# Editing a minibinder against a molybdopterin synthase sulfur carrier subunit

Target, the molybdopterin synthase sulfur carrier subunit of a Gammaproteobacteria bacterium: MQLMSNTNEITVFYFGSIGDHKQSLPSKYSFEKDYTTGKLWNELQSKIDYSGEILVAVNHTYVDMKYVLKHGDEVAFFPPVTGG

Starting minibinder, 94 residues: SDELEEFILTNLAEELKSPPENGVDNFEDVMIFLMRGKYEKEIKKDVKRLRKILKEKGLQGAIEEIIKIMEKYGVDPKRLIRILRRHGLLPPPQ

Computed backbone of the complex, before any changes:
């Protein structure tokens, strides 16, 4: 049995000032179970020098840091929009 | 969400200012994201041609092609056009 059982893969997009670091960040991320947007961000943040506030969207919908990721999710990280 | 799209397109406009190659790479990600993964191979092919247009015709030619690509996939370019004008990358309307 050569299945990657219990392995999920997501696609991750980085916009705004986060995108300045995207060469140091994966565009695909794999995990086995019970992985949240918050855990993902903590892992990604450890690879870069970013201390600002962050927002996250999954499949074009704003979510909080407790959202449980699923295989095939499209995740976008971006800083809060500054009004003009 | 309108706020998310506004941010993404504003960032695209900023990336096109210098060096514009970063903006074209950002545009590929923007299109793949906005189309929810549909047409990814087609978008990558269109952006490959867009990179050649940037080389041959410069930033203004690339902006024209960006608008055409958005229209091809049914993405309304009006928000981007407004933002590009605000950033000095397109002339004001006549």
């Amino acid at each position: 049995m050569q299945l990657m059982s219990n392995t999920n893969e997501i696609t991750v997009f980085y916009f705004g000032s986060i995108g300045d670091h995207k060469q140091s960040l994966p565009s695909k991320y794999s995990f086995e179970k019970d992985y949240t947007t918050g855990k993902l961000w903590n892992e990604l943040q450890s690879k870069i020098d970013y201390s600002g506030e962050i927002l996250v969207a999954v499949n074009h919908t704003y979510v909080d840091m407790k959202y449980v990721l699923k295989h095939g999710d499209e995740v976008a990280f971006f800083p809060p929009v500054t009004g003009g | 969400s309108d706020e998310l799209e506004e941010f993404i397109l504003t960032n695209l406009a900023e990336e096109l200012k210098s060096p514009p190659e970063n903006g074209v790479d950002n545009f590929e990600d923007v299109m793949i994201f906005l189309m929810r993964g549909k047409y990814e191979k087609e978008i990558k092919k269109d952006v490959k041609r867009l990179r050649k247009i940037l080389k041959e015709k410069g930033l203004q030619g690339a902006i024209e092609e960006i608008i055409k690509i958005m229209e091809k996939y049914g993405v309304d370019p009006k928000r981007l056009i407004r933002i590009l004008r605000r950033h000095g990358l397109l002339p004001p309307p006549q």

The site comprised the target's strand residues Phe13, Phe15, Ala76 and Phe78, helical Asp20 and Lys22, and loop residues including Gly16, His60, Tyr62, Pro79 and Val81. The binder faced it mainly with its first two helices. All structures and outcomes here were computed, and none was measured experimentally. Each step edited the baseline, the best binder so far.

## Step 1: D29S

Asp29, in the binder's second helix, formed a salt bridge with target Lys22. Serine ranked worse, and the complex could not be modelled with confidence. Losing the charge pair was a plausible cause.

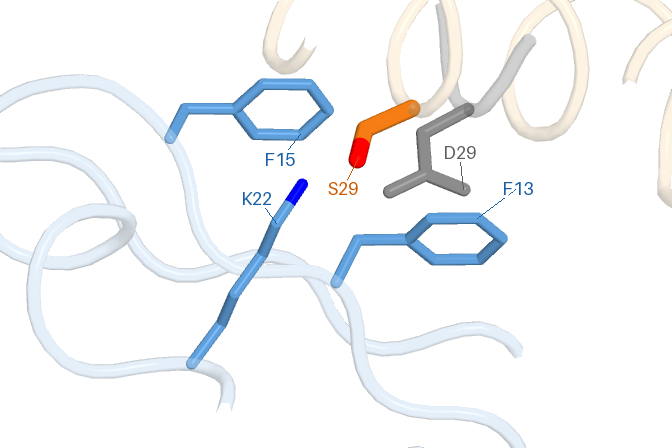
D29S near target Phe13, Phe15 and Lys22, with the old side chain gray, the new one orange and target residues blue. Dashes in these pictures mark polar contacts in a single prediction; only those that persist from model to model count as bonds in the text.

## Step 2: D29I

Next, a branched hydrocarbon replaced the same salt-bridging aspartate. The edit was predicted to be harmful and gave no reliable pose. Like serine, isoleucine had no charge to offer target Lys22.

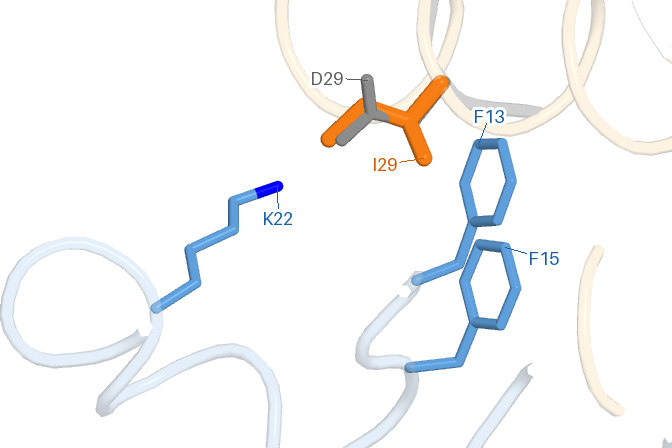
D29I laid onto the earlier pose, with target Phe13, Phe15 and Lys22.

## Step 3: D29F and R36L

Phenylalanine replaced Asp29, the partner of target Lys22, while leucine replaced loop residue Arg36, which lay against target His60. The calculation disfavored the pair, and the binder's placement was uncertain. Either loss of a charged side chain could have contributed.

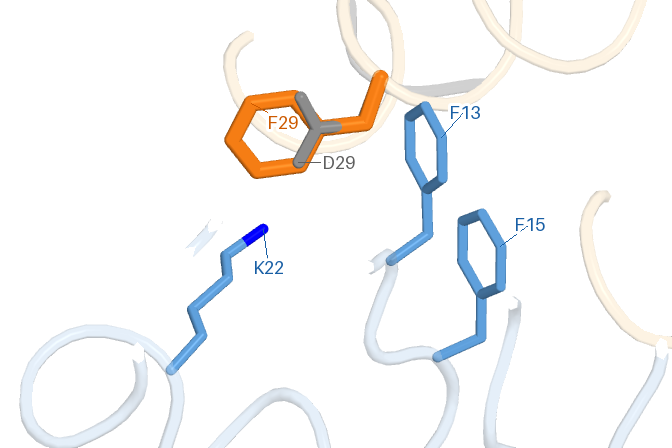
D29F laid onto the earlier pose, beside target Phe13, Phe15 and Lys22.

## Step 4: L4G and D29E

Leu4, in the first helix, rested on target Phe78. It became glycine, while the salt-bridging Asp29 was lengthened to glutamate. This ranked far worse, without a dependable pose. Glycine removes a hydrophobic contact and tends to destabilize helices, making it a suspect, though the longer acid may also have fitted poorly.

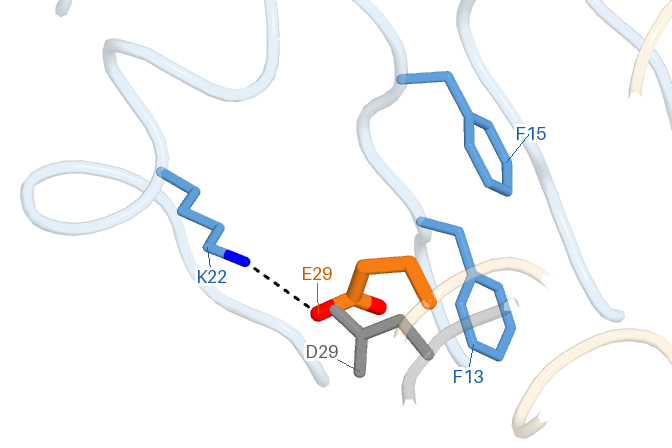
D29E with target Phe13, Phe15 and Lys22.

## Step 5: F7W and G37D

Binder Phe7 covered target Phe78, Pro79 and Val81, and loop residue Gly37 grazed target Glu74. Changing them to tryptophan and aspartate was expected to reduce affinity sharply. No trustworthy pose emerged. The larger ring may have crowded the site, or the new acid may have repelled Glu74.

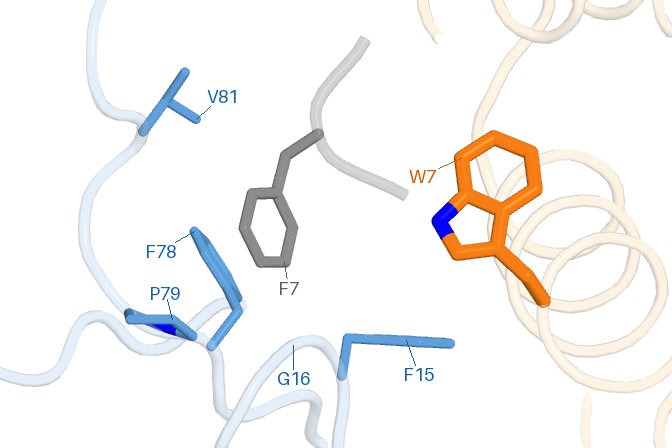
F7W laid onto the earlier pose, with target Phe15, Gly16, Phe78, Pro79 and Val81.

## Step 6: N26Q

Asn26, in the second helix, only brushed target Phe15. Glutamine, one methylene longer, was expected to enhance affinity greatly and became part of the baseline.

Gln26 lay against Phe15 and hydrogen-bonded to the backbone of target Gly16, suggesting that the extra reach brought its amide to a partner. Elsewhere, binder Glu3 met target Tyr62, and binder Asn11 gained contact with target Pro79, including a hydrogen bond to its backbone.

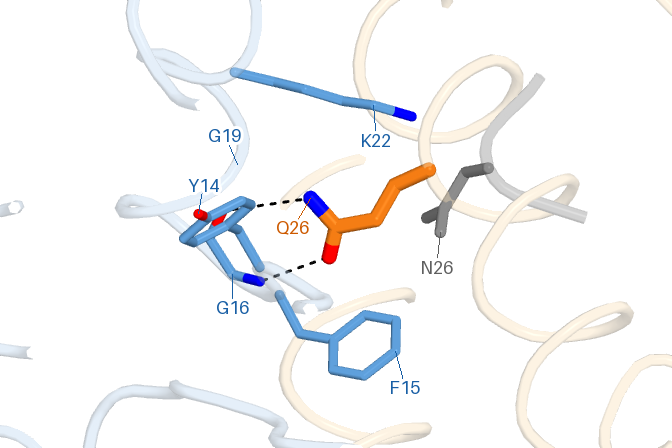
N26Q with target Tyr14, Phe15, Gly16, Gly19 and Lys22.

## Step 7: D29S

With Gln26 in place, serine was again substituted for Asp29, still paired with target Lys22. It ranked worse. Ser29 merely skimmed target Phe13, Phe15 and Lys22. Binder Arg36 gained a hydrogen bond to target His60, but Asn11 lost its bond to Pro79. The missing salt bridge probably cost more than was recovered.

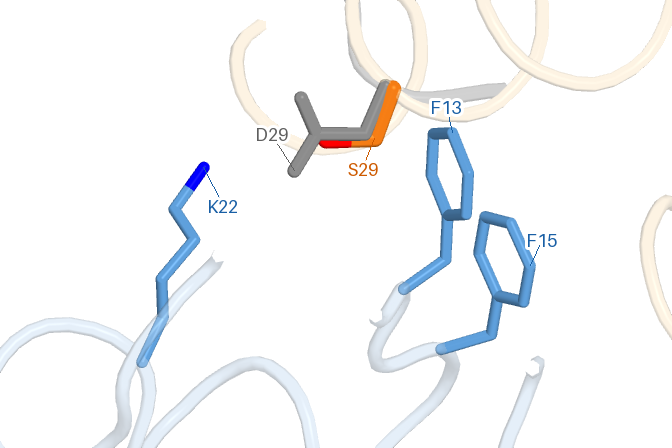
D29S beside target Phe13, Phe15 and Lys22.

## Step 8: E15D

Glu15, in the binder's first helix, touched target Gly16 and sat near the like-charged Asp20. Shortening it to aspartate was strongly disfavored by the calculation.

Asp15 held no steady target contact, and the hydrogen bonds from binder Asn11 and Gln26 to the target backbone both vanished. Since the charge was unchanged, lost reach or aspartate's weaker helix preference seemed the likelier cause.

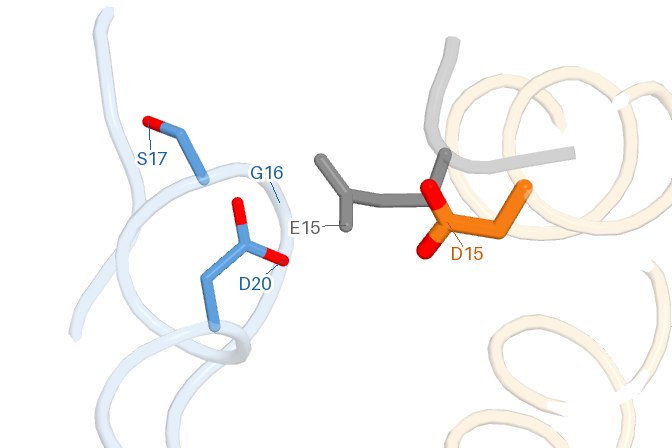
E15D with target Gly16, Ser17 and Asp20.

## Step 9: N11L and D29S

Binder Asn11 touched target Gly16 and Pro79, hydrogen-bonding to the latter's backbone. It became leucine, and Asp29, the partner of target Lys22, became serine. The pair was predicted to be helpful, and both edits were carried forward.

Leu11 nestled against target Phe15, Gly16 and Pro79, while Ser29 hydrogen-bonded to Lys22. Binder Glu14 bonded to the backbone of target Gly83, and the backbone of binder Asp25 to Lys22, although contacts from Glu3 and Phe7 to target Tyr62 disappeared. Because D29S alone had hurt this same baseline, the gain pointed to leucine, which probably suited the nonpolar patch better than an amide.

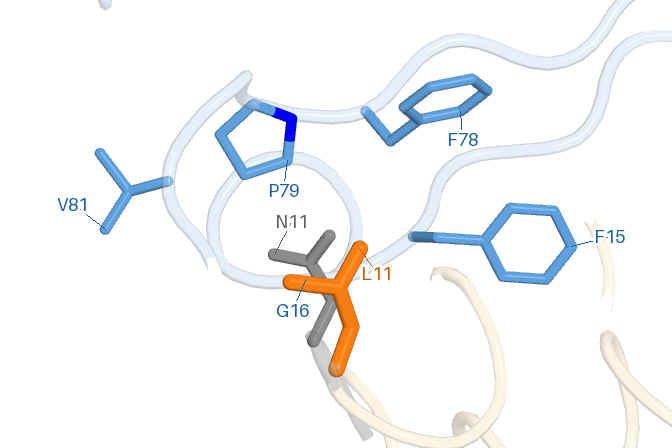
N11L with target Phe15, Gly16, Phe78, Pro79 and Val81.

## Step 10: L11V and E28H

Valine replaced Leu11, seated on target Phe15, Gly16 and Pro79, and histidine replaced binder Glu28, at the fringe of target Lys22. The variant ranked far worse.

Val11 made only glancing contacts with target Phe15, Gly16 and Val81, and His28 made no lasting one. The hydrogen bonds from binder Glu14 and Asp25 were lost, although Arg36 gained a salt bridge to target Glu74. Valine was probably too short, but losing an acid near Lys22 may also have mattered.

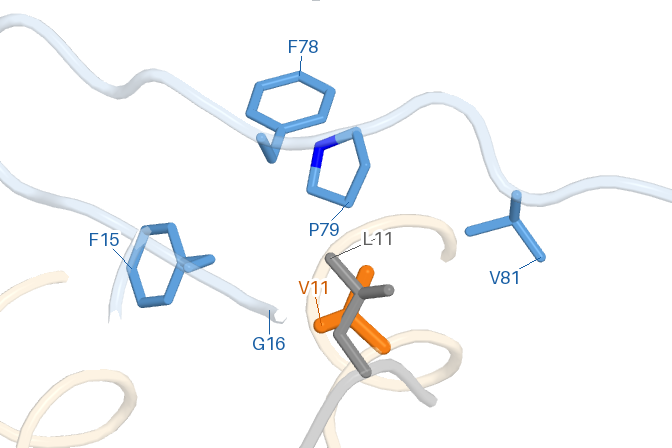
L11V with target Phe15, Gly16, Phe78, Pro79 and Val81.

## Step 11: F7A

Binder Phe7 now spread across the target from Phe78 through Thr82. Trimming it to alanine was favored by the calculation, and Ala7 joined the baseline.

Alanine only grazed target Tyr62 and Val81, and the Glu14 and Asp25 hydrogen bonds were lost. However, binder Leu11 gained target Phe78 and Val81, and binder Thr10 also reached Val81. The ring had apparently occupied room that let its neighbors settle better once vacated.

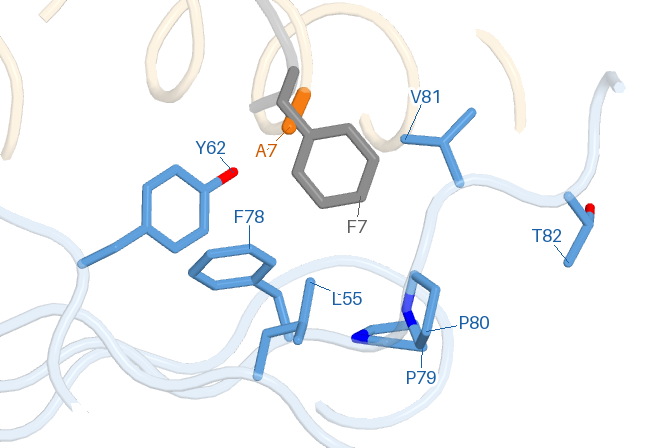
F7A with target Leu55, Tyr62, Phe78, Pro79, Pro80, Val81 and Thr82.

## Step 12: A7V

Ala7, in light contact with target Tyr62 and Val81, was enlarged to valine. This was predicted to be harmless but no improvement, so alanine stayed. Val7 leaned on target Phe78 and Val81, suggesting room for a modest side chain but little reward for it.

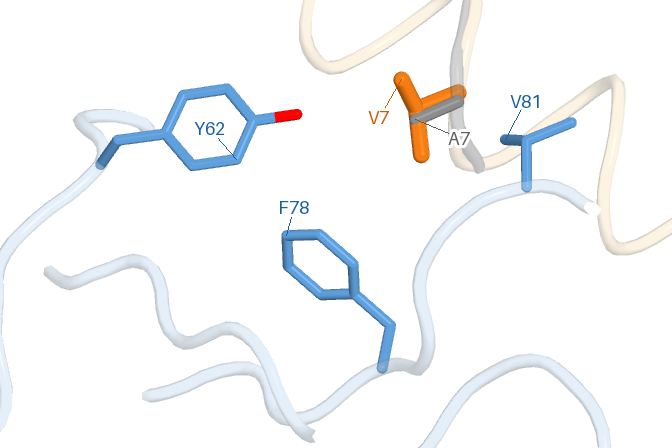
A7V with target Tyr62, Phe78 and Val81.

## Step 13: L11M

Leu11 now contacted target Phe15, Gly16, Phe78, Pro79 and Val81. Methionine was expected to reduce affinity. It touched the same residues, so the contacts did not explain the result. Ordering a more flexible side chain may have carried a cost.

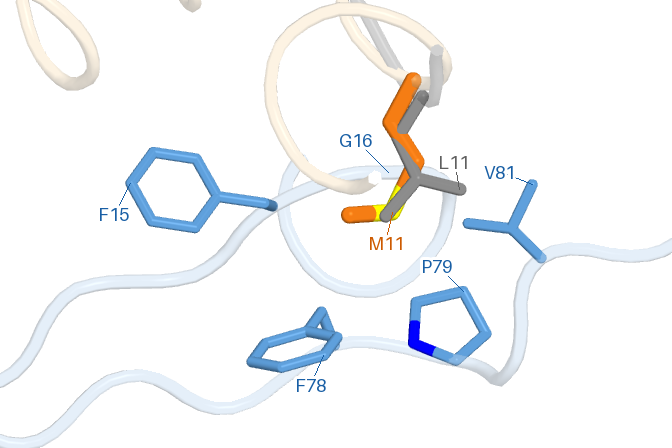
L11M with target Phe15, Gly16, Phe78, Pro79 and Val81.

## Step 14: E14Q

Binder Glu14, in the first helix, skirted target Val81 and Thr82. Its neutral counterpart, glutamine, ranked about the same and was not kept. Gln14 just brushed Val81, so charge seemed unimportant at this edge.

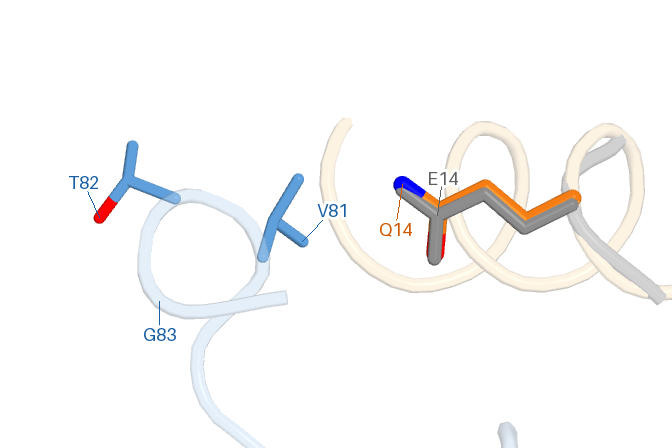
E14Q with target Val81, Thr82 and Gly83.

## Step 15: E15K and S29Y

Lysine replaced binder Glu15, which touched target Gly16 near Asp20. Tyrosine replaced Ser29, by now only loosely touching target Phe13, Phe15 and Lys22. Together they were predicted to be harmful.

Lys15 kept the Gly16 contact and formed a salt bridge with Asp20, while Tyr29 only skimmed target Phe13, Tyr14 and Phe15. Binder Gln26 lost its close fit against Gly16. The bulky tyrosine may have disturbed it, but the two edits could not be separated.

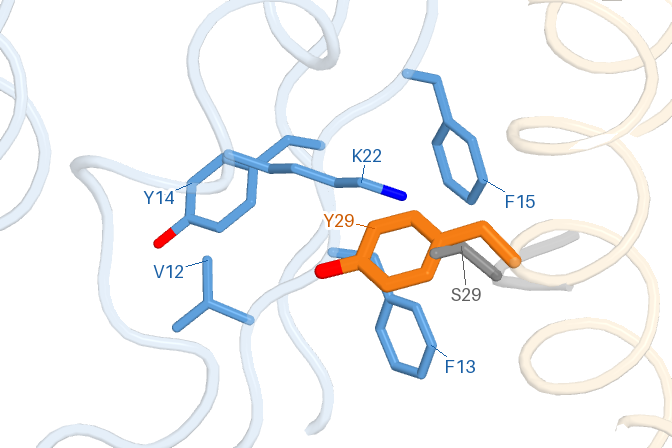
S29Y with target Val12, Phe13, Tyr14, Phe15 and Lys22.

## Step 16: E15Q and F33N

Binder Phe33, in the second helix, sat among target Phe13, Phe15, His60 and Ala76, its backbone hydrogen-bonded to His60. It became asparagine, while Glu15, beside target Gly16 and Asp20, became glutamine. The calculation strongly disfavored this variant and could not place it confidently. Stripping the ring from an aromatic cluster was a likely cause, though E15Q was never tested alone.

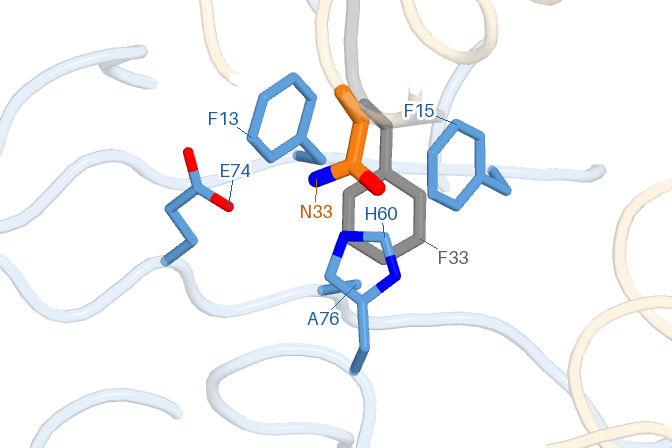
F33N laid onto the earlier pose, with target Phe13, Phe15, His60, Glu74 and Ala76.

## Step 17: E14L and F33W

Glu14, at the margin of target Val81 and Thr82, became leucine, and Phe33, in that same cluster, became tryptophan. The pair was predicted to leave affinity essentially unchanged, and the baseline stood.

Leu14 had no persistent target contact. Trp33 retained target Phe13, Phe15 and the His60 hydrogen bond but lost Ala76, while binder Ile8 reached target Phe78. A larger aromatic ring appeared to be tolerated.

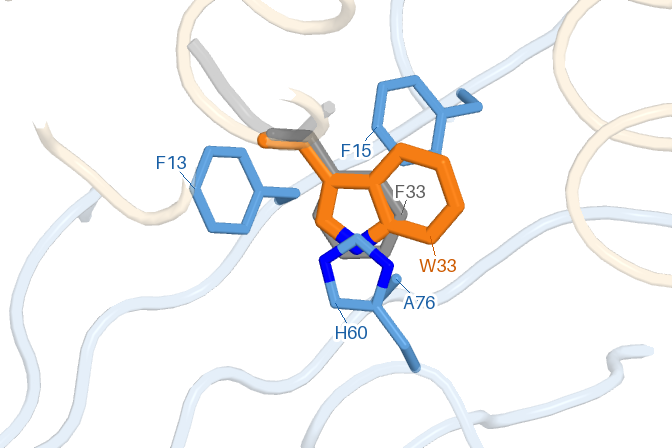
F33W with target Phe13, Phe15, His60 and Ala76.

## Step 18: S1Y

The binder's N-terminal Ser1 made fleeting contact with target His60. Tyrosine ranked worse and was not adopted. It found no stable partner on the target, and the contacts offered little explanation for the drop.

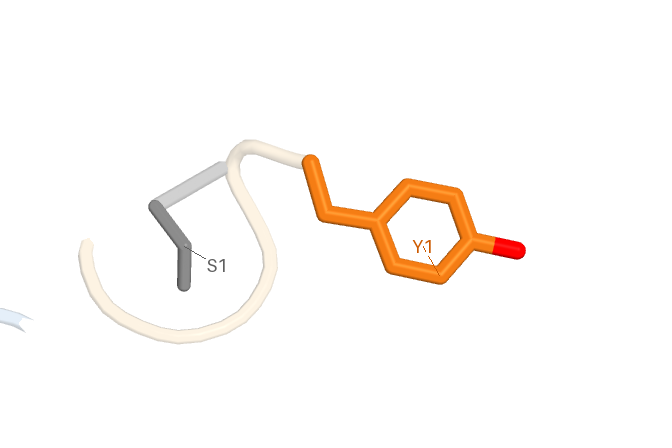
S1Y, with the old binder laid onto the new pose and no target residue close enough to draw.

## The final design

The best design came from step 11 and carried F7A, N11L, N26Q and D29S. It ranked far better than the start, with a confidently predicted interface.

Final sequence: SDELEEAILTLLAEELKSPPENGVDQFESVMIFLMRGKYEKEIKKDVKRLRKILKEKGLQGAIEEIIKIMEKYGVDPKRLIRILRRHGLLPPPQ

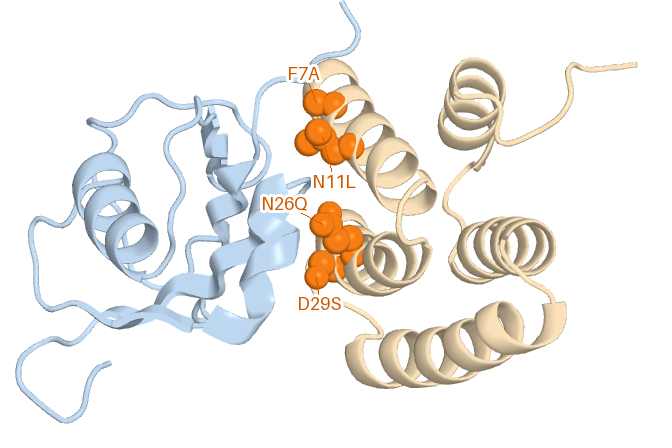
The final complex, with the target pale blue, the binder pale orange and side chains that differ from the start as orange spheres.

## What this target wants

The predictions favored hydrophobic coverage of target Phe13, Phe15 and Phe78, supported by hydrogen bonds at Gly16 and His60. On the binder's first helix, that meant leucine at 11 and a small neighbor, alanine or valine, at 7. Leu4 covered target Ala57, His60, Tyr62 and Phe78, with support along the helix from Ile8 and Thr10. Glu15 was worth keeping despite the nearby target Asp20.

On the second helix, the calculation favored glutamine at 26, reaching the target Gly16 backbone, and an aromatic ring at 33. Binder Val30 and Ile32 added contacts with target Phe15 and Phe13, respectively, and Arg36 hydrogen-bonded to His60. Serine at 29 succeeded only alongside Leu11, so it was no demonstrated improvement on aspartate. Position 14 appeared permissive.

The predictions argued against aspartate at 15, methionine at 11, tyrosine at 1, a large ring at 7 and bulky replacements at 29. Glycine at 4, valine at 11 and asparagine at 33 also looked risky, though each was tested only with a second edit.